The target is a type II toxin-antitoxin system VapC family toxin from Actinomycetes.

Target sequence: MTALVIEASVLVSLWLDLGDSPTISRRLEGTTLHAADHLFVEAVNVLRRRRNTGHLDRAAAETAFAGVTAAPIRRWPFALVSERMRELGPDVSTCDPAYVARAERLRAPLLTRDVKLSRVPGMRCDIEIC

Starting nanobody, numbered sequentially along the chain: QVQLQESGGGLVQSGGSLRLSCAASRNISSFDLMGWYRQAPGNQRELVASITKDGKTDYVDSVKGRFTISRDIAENTVYLQMNSLNPEDTAVYYCKGESSRGYTLFFYWGKGTQVTVSS

The two are predicted to dock like this:
Amino acid sequence: MTALVIEASVLVSLWLDLGDSPTISRRLEGTTLHAADHLFVEAVNVLRRRRNTGHLDRAAAETAFAGVTAAPIRRWPFALVSERMRELGPDVSTCDPAYVARAERLRAPLLTRDVKLSRVPGMRCDIEIC
Amino acid sequence: QVQLQESGGGLVQSGGSLRLSCAASRNISSFDLMGWYRQAPGNQRELVASITKDGKTDYVDSVKGRFTISRDIAENTVYLQMNSLNPEDTAVYYCKGESSRGYTLFFYWGKGTQVTVSS
Repeated sequence: MTALVIEASVLVSLWLDLGDSPTISRRLEGTTLHAADHLFVEAVNVLRRRRNTGHLDRAAAETAFAGVTAAPIRRWPFALVSERMRELGPDVSTCDPAYVARAERLRAPLLTRDVKLSRVPGMRCDIEIC
Repeated sequence: QVQLQESGGGLVQSGGSLRLSCAASRNISSFDLMGWYRQAPGNQRELVASITKDGKTDYVDSVKGRFTISRDIAENTVYLQMNSLNPEDTAVYYCKGESSRGYTLFFYWGKGTQVTVSS
């Protein structure tokens, strides 16, 4: 059983991007899921914004809220990675550095939908694009 | 391994009704979320209706008032009652279940059942 760090966009995609969801779900098999402390706040805000801008049907949003809330993800306090987050600021501009710092600390891959993150030099963890 | 098996699809005239069933190989009360999805040719799969572990239901606007999701825990089955069908409801309908164990998330999909609504 291997550790995998996911960010909010990956988590919500399991319900919102149904063309990609089976592939993402298969990548999660055999892993234990980890994330930054603020994962669920960030995920709920993504869902709220898509619903509020008309890009997500209300029922689809409620279904995703329920799924996200029930998701069995181990979240880690910011205090454990706060120094590395500050170091990453200039080097990581397109993703919340808390997820990167957590993946580095766990020596686990970070699964992300942000293609630009794969081009950032100086990362101490594998970046996987989904 | 959890298996989901849909049944009840078929050909029906516009205005008609069908009831879809999704039989699960294990206790459905252990799922965090179950739902019905559909995919018409050339389209992405979309949510139709969902039911949470505590029995809360929800529906997309296009089916609200016409479709009802329900479950029978004793029979390990989730249902979709579809009334006032129209040709735009033509699609393959899929059952989905979501469960967890430890820090692992599991998604289970059925193989789908065809619903065809003729004019």

Every structure and every verdict on binding here comes from computation rather than measurement.

Step 1 swaps in Y103S, which is predicted to leave the nanobody a far weaker binder than the starting design, the initial reference. Tyr103, in CDR3, lies against target Thr32, Ile73 and Arg74 and forms a backbone hydrogen bond with target Leu33. The serine variant has no reliable pose, suggesting that these strand residues need a large side chain across them.

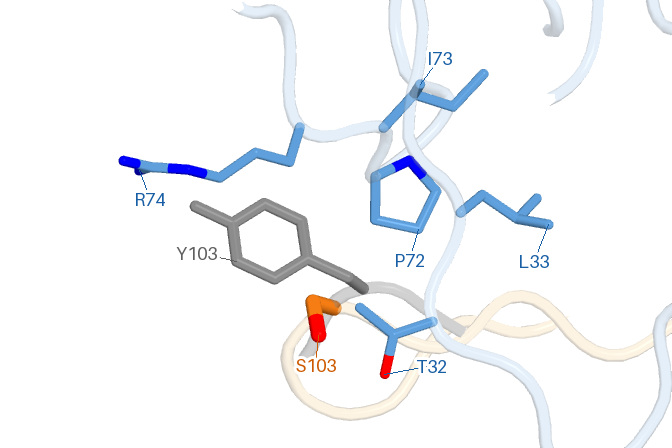
Y103S beside target Thr32, Leu33, Ile73 and Arg74, with the old side chain gray, the new one orange and target residues blue. These views use one predicted model apiece and draw its polar contacts as dashes; the text counts only contacts that most of the models share.

Step 2 tests Y103R, and this variant is predicted to bind much worse. No dependable complex emerges, so length alone seems insufficient. Arginine lacks the flat ring and would bring a positive charge near target Arg74.

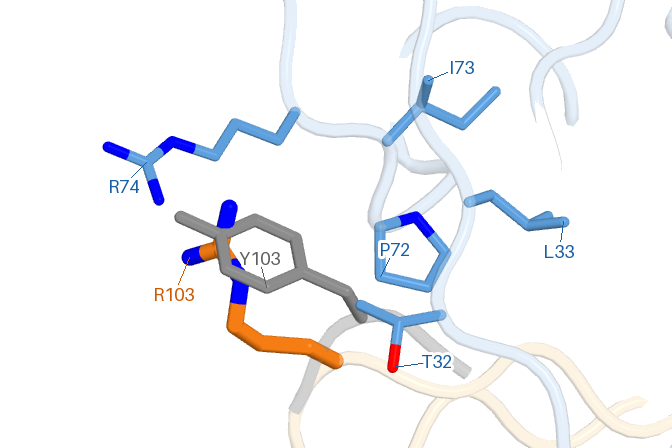
Y103R near target Thr32, Ile73 and Arg74.

Should S50G and G102N be made together, as in step 3, recognition of the target is expected to deteriorate sharply. Ser50 in CDR2 only grazes target Thr63, and Gly102 in CDR3 only grazes Pro72. Such light contacts do not explain why the pose becomes uncertain, and neither edit can be singled out.

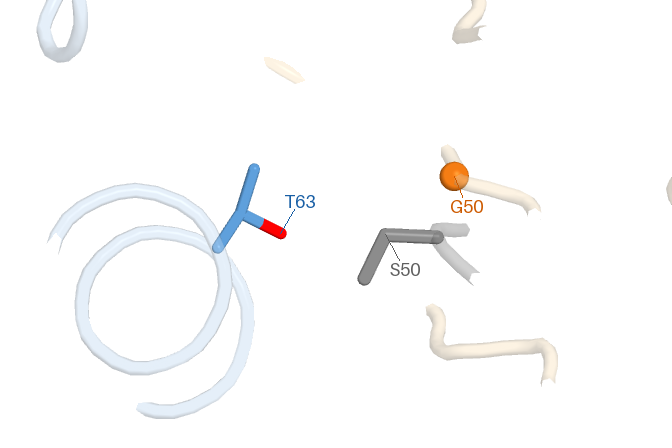
S50G next to target Thr63.

Compared with the reference, the binder carrying T104R in step 4 shows a large loss of predicted affinity. Thr104 in CDR3 hydrogen-bonds to the backbone of target Thr31, whereas the variant cannot be placed with confidence. A long, charged side chain may fit poorly so close to the strand.

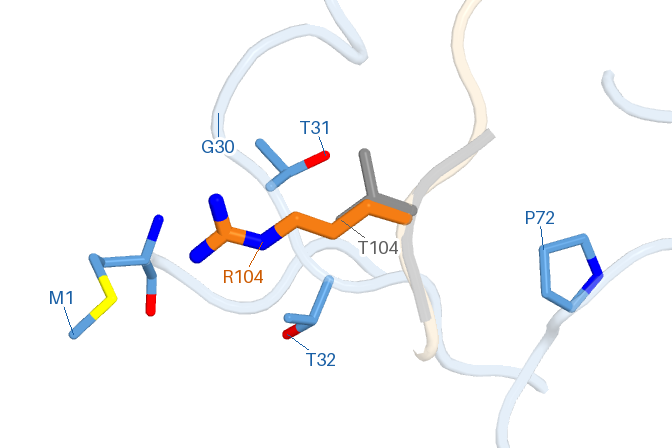
T104R near target Met1, Gly30, Thr31 and Thr32.

Introducing D32R in step 5 yields a stronger predicted binder, which becomes the reference. Asp32 in CDR1 has no lasting target contact, while arginine rests on target Ala70. The binder's Lys96 also gains a hydrogen bond to the backbone of target Leu14, and its Leu105 reaches target Leu33. Arginine's aliphatic stem probably suits the alanine better than a short carboxylate does.

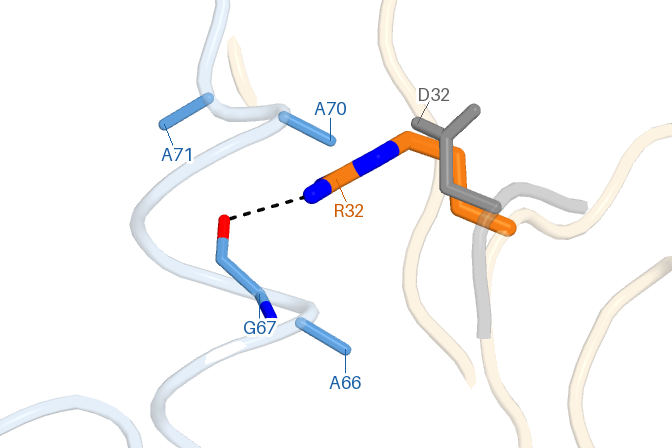
D32R beside target Ala66, Gly67, Ala70 and Ala71.

Step 6 combines Y103S with F107W, and the variant is modelled to bind far worse, without a credible pose. Phe107 in CDR3 normally sits against target Leu14, Trp15 and Ser25. Because Y103S is already damaging alone, the result says little about tryptophan at 107.

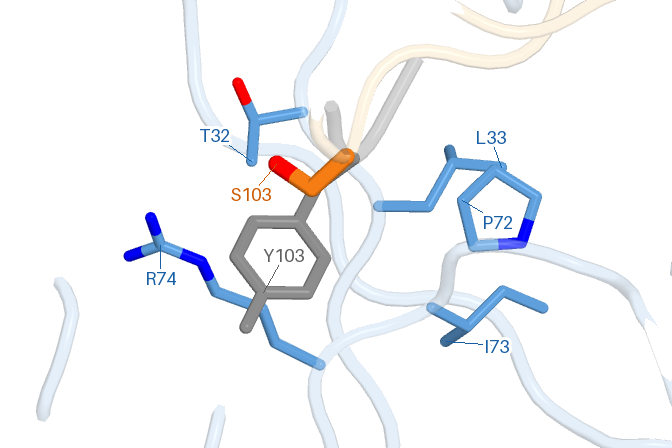
Y103S near target Leu33, Ile73 and Arg74.

With E98L and T104P in step 7, predicted recognition deteriorates. In CDR3, Leu98 keeps contact with target Trp15 and adds Gly67, but cannot form the glutamate's hydrogen bond to Trp15. Pro104 touches target Gly30, giving up threonine's contact with Met1 and its bond to Thr31. Binder Tyr103 gains target Met1 but loses Ile73 and its backbone bond to Leu33, and binder Ser100 leaves Pro72. This loosening of the loop may explain the decline, though the edits are not separated.

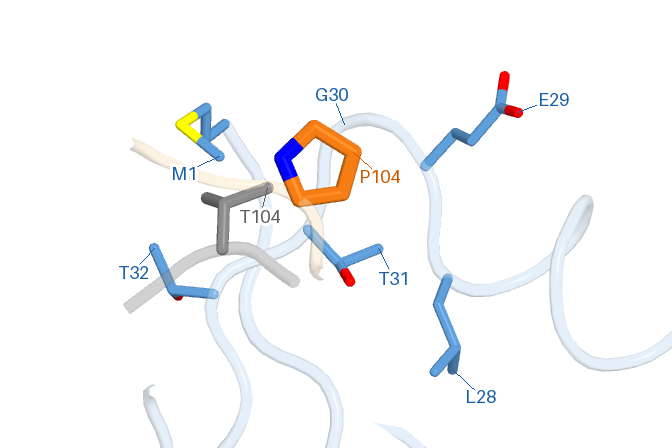
T104P near target Met1, Gly30 and Thr31.

Relative to the reference, Y103V in step 8 brings a steep loss of computed affinity. No trustworthy pose remains. Valine is hydrophobic and favors strands, but is probably too short to cover target Ile73 and Arg74.

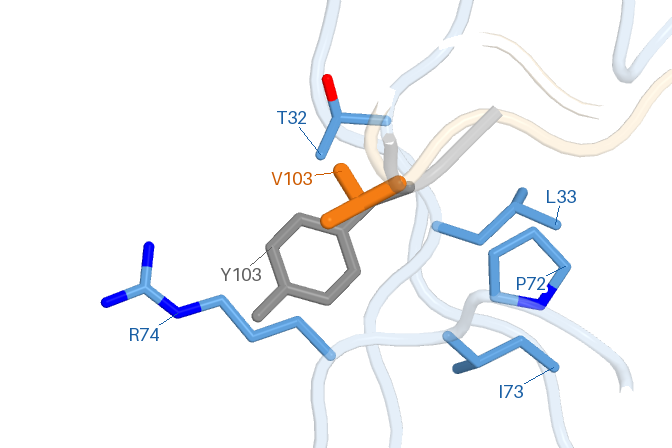
Y103V beside target Leu33, Ile73 and Arg74.

Swapping in T104S and L105M in step 9 is predicted to make a stronger binder, and both edits enter the reference. Ser104 retains the hydrogen bond to the backbone of target Thr31, although the Met1 contact goes. Met105 keeps leucine's contacts with target Leu33 and Pro72 and extends to Trp15 and Ala71. Its flexible chain plausibly fills this nonpolar patch more fully, but the gain belongs to the pair.

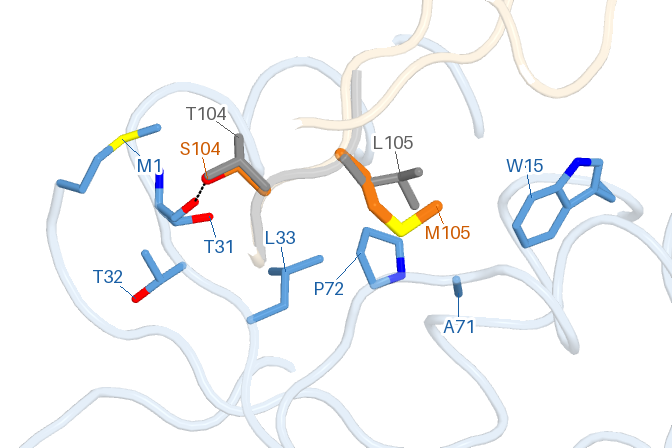
L105M and T104S among target Trp15, Thr31, Leu33, Ala71 and Pro72.

The step 10 variant, with R32P and D58N, is expected to bind better and becomes the reference. Pro32 sits against target Ala70, which arginine only brushes by this stage. In CDR2, Asn58 gives up aspartate's salt bridge with target Arg58 and lightly touches Ala59, Glu62 and Thr63. Elsewhere, binder Lys56 forms a salt bridge with target Glu62, Leu47 reaches Thr63 and Met105 reaches Leu14, while Val60 leaves Asp57. Removing a negative charge near Glu62 may help, as may a stiffer CDR1, but neither is tested alone.

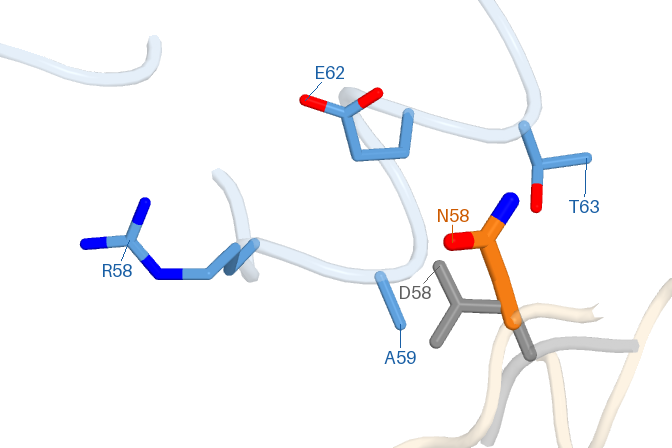
D58N beside target Arg58, Ala59, Glu62 and Thr63.

If E98Q and F106G are made, as in step 11, predicted recognition continues essentially unaltered, and the reference stands. Gln98 trades the contacts with target Trp15 for packing on Gly67 and a hydrogen bond to its backbone. Position 106 has no steady target contact with either residue. New contacts from binder Arg45 to target Leu18 and Asn58 to Ala59 may offset the loss of Lys56's salt bridge and Met105's contact with Leu14.

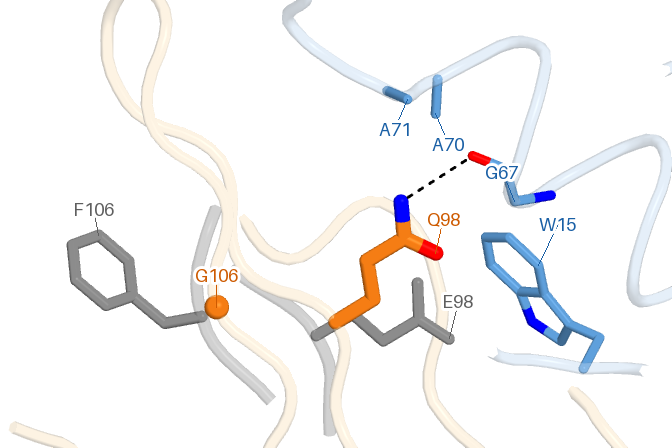
E98Q and F106G, with target Trp15, Gly67 and Ala70.

Against the reference, the binder carrying L33D and G102E in step 12 shows a large drop in modelled affinity. The binder's Leu33, in CDR1, rests on target Thr63, but neither new acidic residue holds a target contact. Binder Pro32, Leu47 and Ser50 lose target Ala70, Ala59 and Thr63, respectively, although Asn58 gains hydrogen bonds. Unpaired charges beside these uncharged surfaces are a plausible cause, and either edit could be responsible.

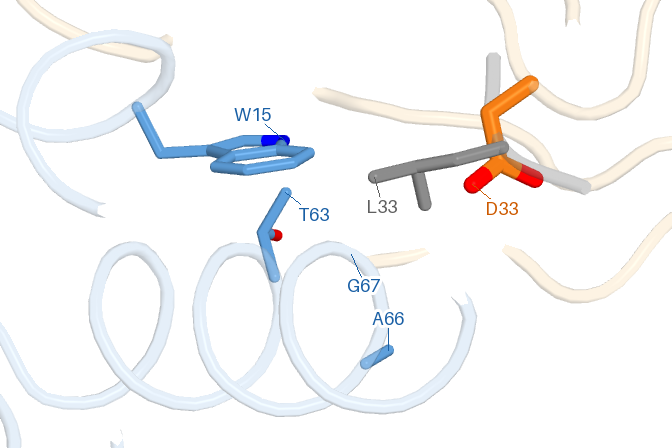
L33D near target Trp15, Thr63 and Ala66.

Substituting P32L and Y103L in step 13 leaves a weaker predicted binder. Leu32 preserves the contact with target Ala70. Leu103, however, touches only target Thr32, losing Ile73, Arg74 and the backbone bond to Leu33. The binder's Lys56 salt bridge also disappears, despite new bonds from Asn58. A pose survives here, but the earlier substitutions at 103 make the missing tyrosine the likelier cause.

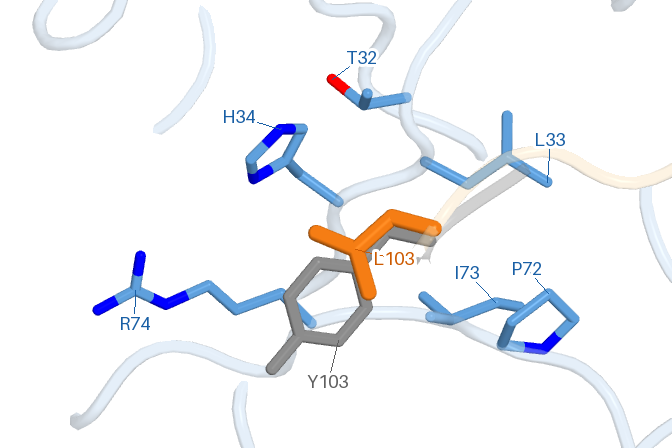
Y103L beside target Thr32, Leu33, Ile73 and Arg74.

Step 14 pairs Y59V with F107G, a variant computed to bind much worse. Tyr59 in CDR2 scarcely meets target Ala59, whereas Phe107 covers Leu14, Trp15 and Ser25. Stripping that ring from a largely hydrophobic patch probably explains the lack of a reliable pose, though Y59V may contribute.

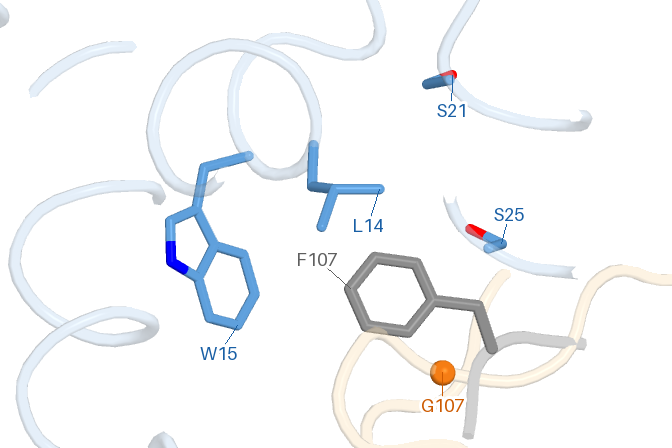
F107G beside target Leu14, Trp15 and Ser25.

Should Y59E and S104P be made, as in step 15, recognition is expected to stay about the same, so the reference is kept. The pose shifts: Glu59 forms a backbone hydrogen bond to target Arg58, and position 104 exchanges its bond to Thr31 for a backbone bond with Gly30. The binder's Leu33 moves from target Thr63 to Trp15 and Ala66. The hydroxyl at 104 thus appears dispensable when other contacts compensate.

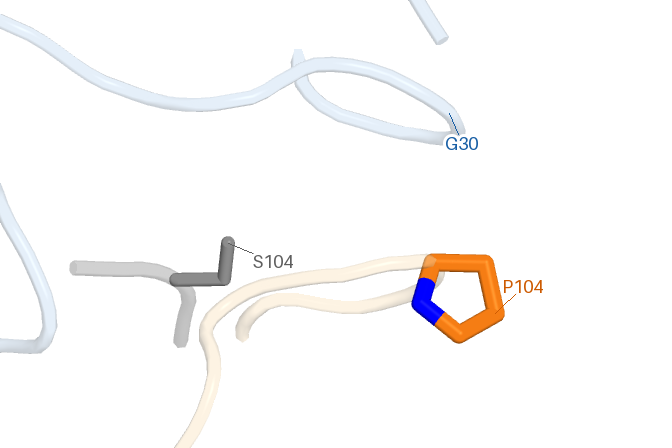
S104P near target Gly30, with the old binder laid onto the new pose.

In comparison with the reference, P32Y and S100T in step 16 produce no appreciable change in predicted affinity and are not retained. Tyr32 still lies on target Ala70 and Thr100 on Pro72, so the added bulk seems to find little more to grip.

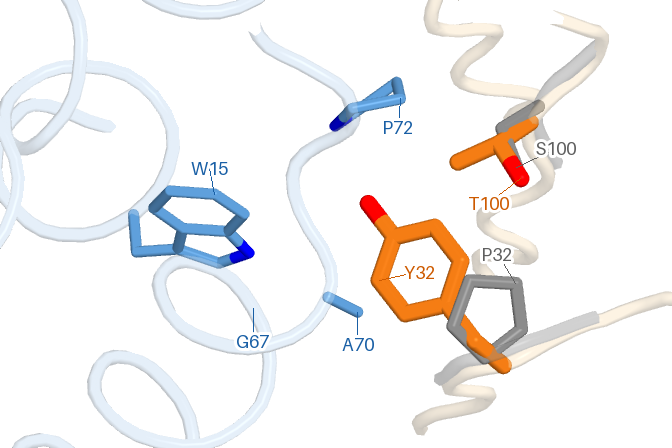
P32Y and S100T beside target Ala70 and Pro72.

The best design is the one from step 10, carrying D32P, D58N, T104S and L105M. It has a confidently modelled interface and is predicted to bind far better than the start.

Final sequence: QVQLQESGGGLVQSGGSLRLSCAASRNISSFPLMGWYRQAPGNQRELVASITKDGKTNYVDSVKGRFTISRDIAENTVYLQMNSLNPEDTAVYYCKGESSRGYSMFFYWGKGTQVTVSS

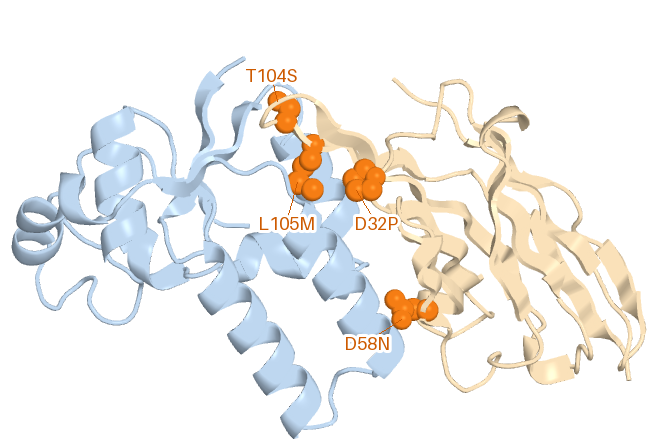
The final complex, with the target pale blue, the binder pale orange and side chains that differ from the start as orange spheres.

The predictions favor a binder whose CDR3 pairs with the target strand at Leu33 and covers the neighboring nonpolar surface. Position 103 has the clearest preference, for tyrosine across target Ile73 and Arg74. Phenylalanine at 107 and methionine at 105 suit the patch around target Leu14 and Trp15. Position 104 accepts serine or threonine, and proline in one shifted pose, while glutamate or glutamine at 98 supplies a hydrogen bond.

Outside CDR3, the models favor a side chain at 32 that can rest on target Ala70, with proline and tyrosine performing comparably. The best design also has leucine at 33 against target Thr63, and a neutral residue at 58 alongside Lys56, which pairs with target Glu62. The predictions argue against serine, valine or arginine at 103 and arginine at 104. On the weaker evidence of paired edits, they also disfavor leucine at 103, glycine at 107 and acidic residues at 33 and 102.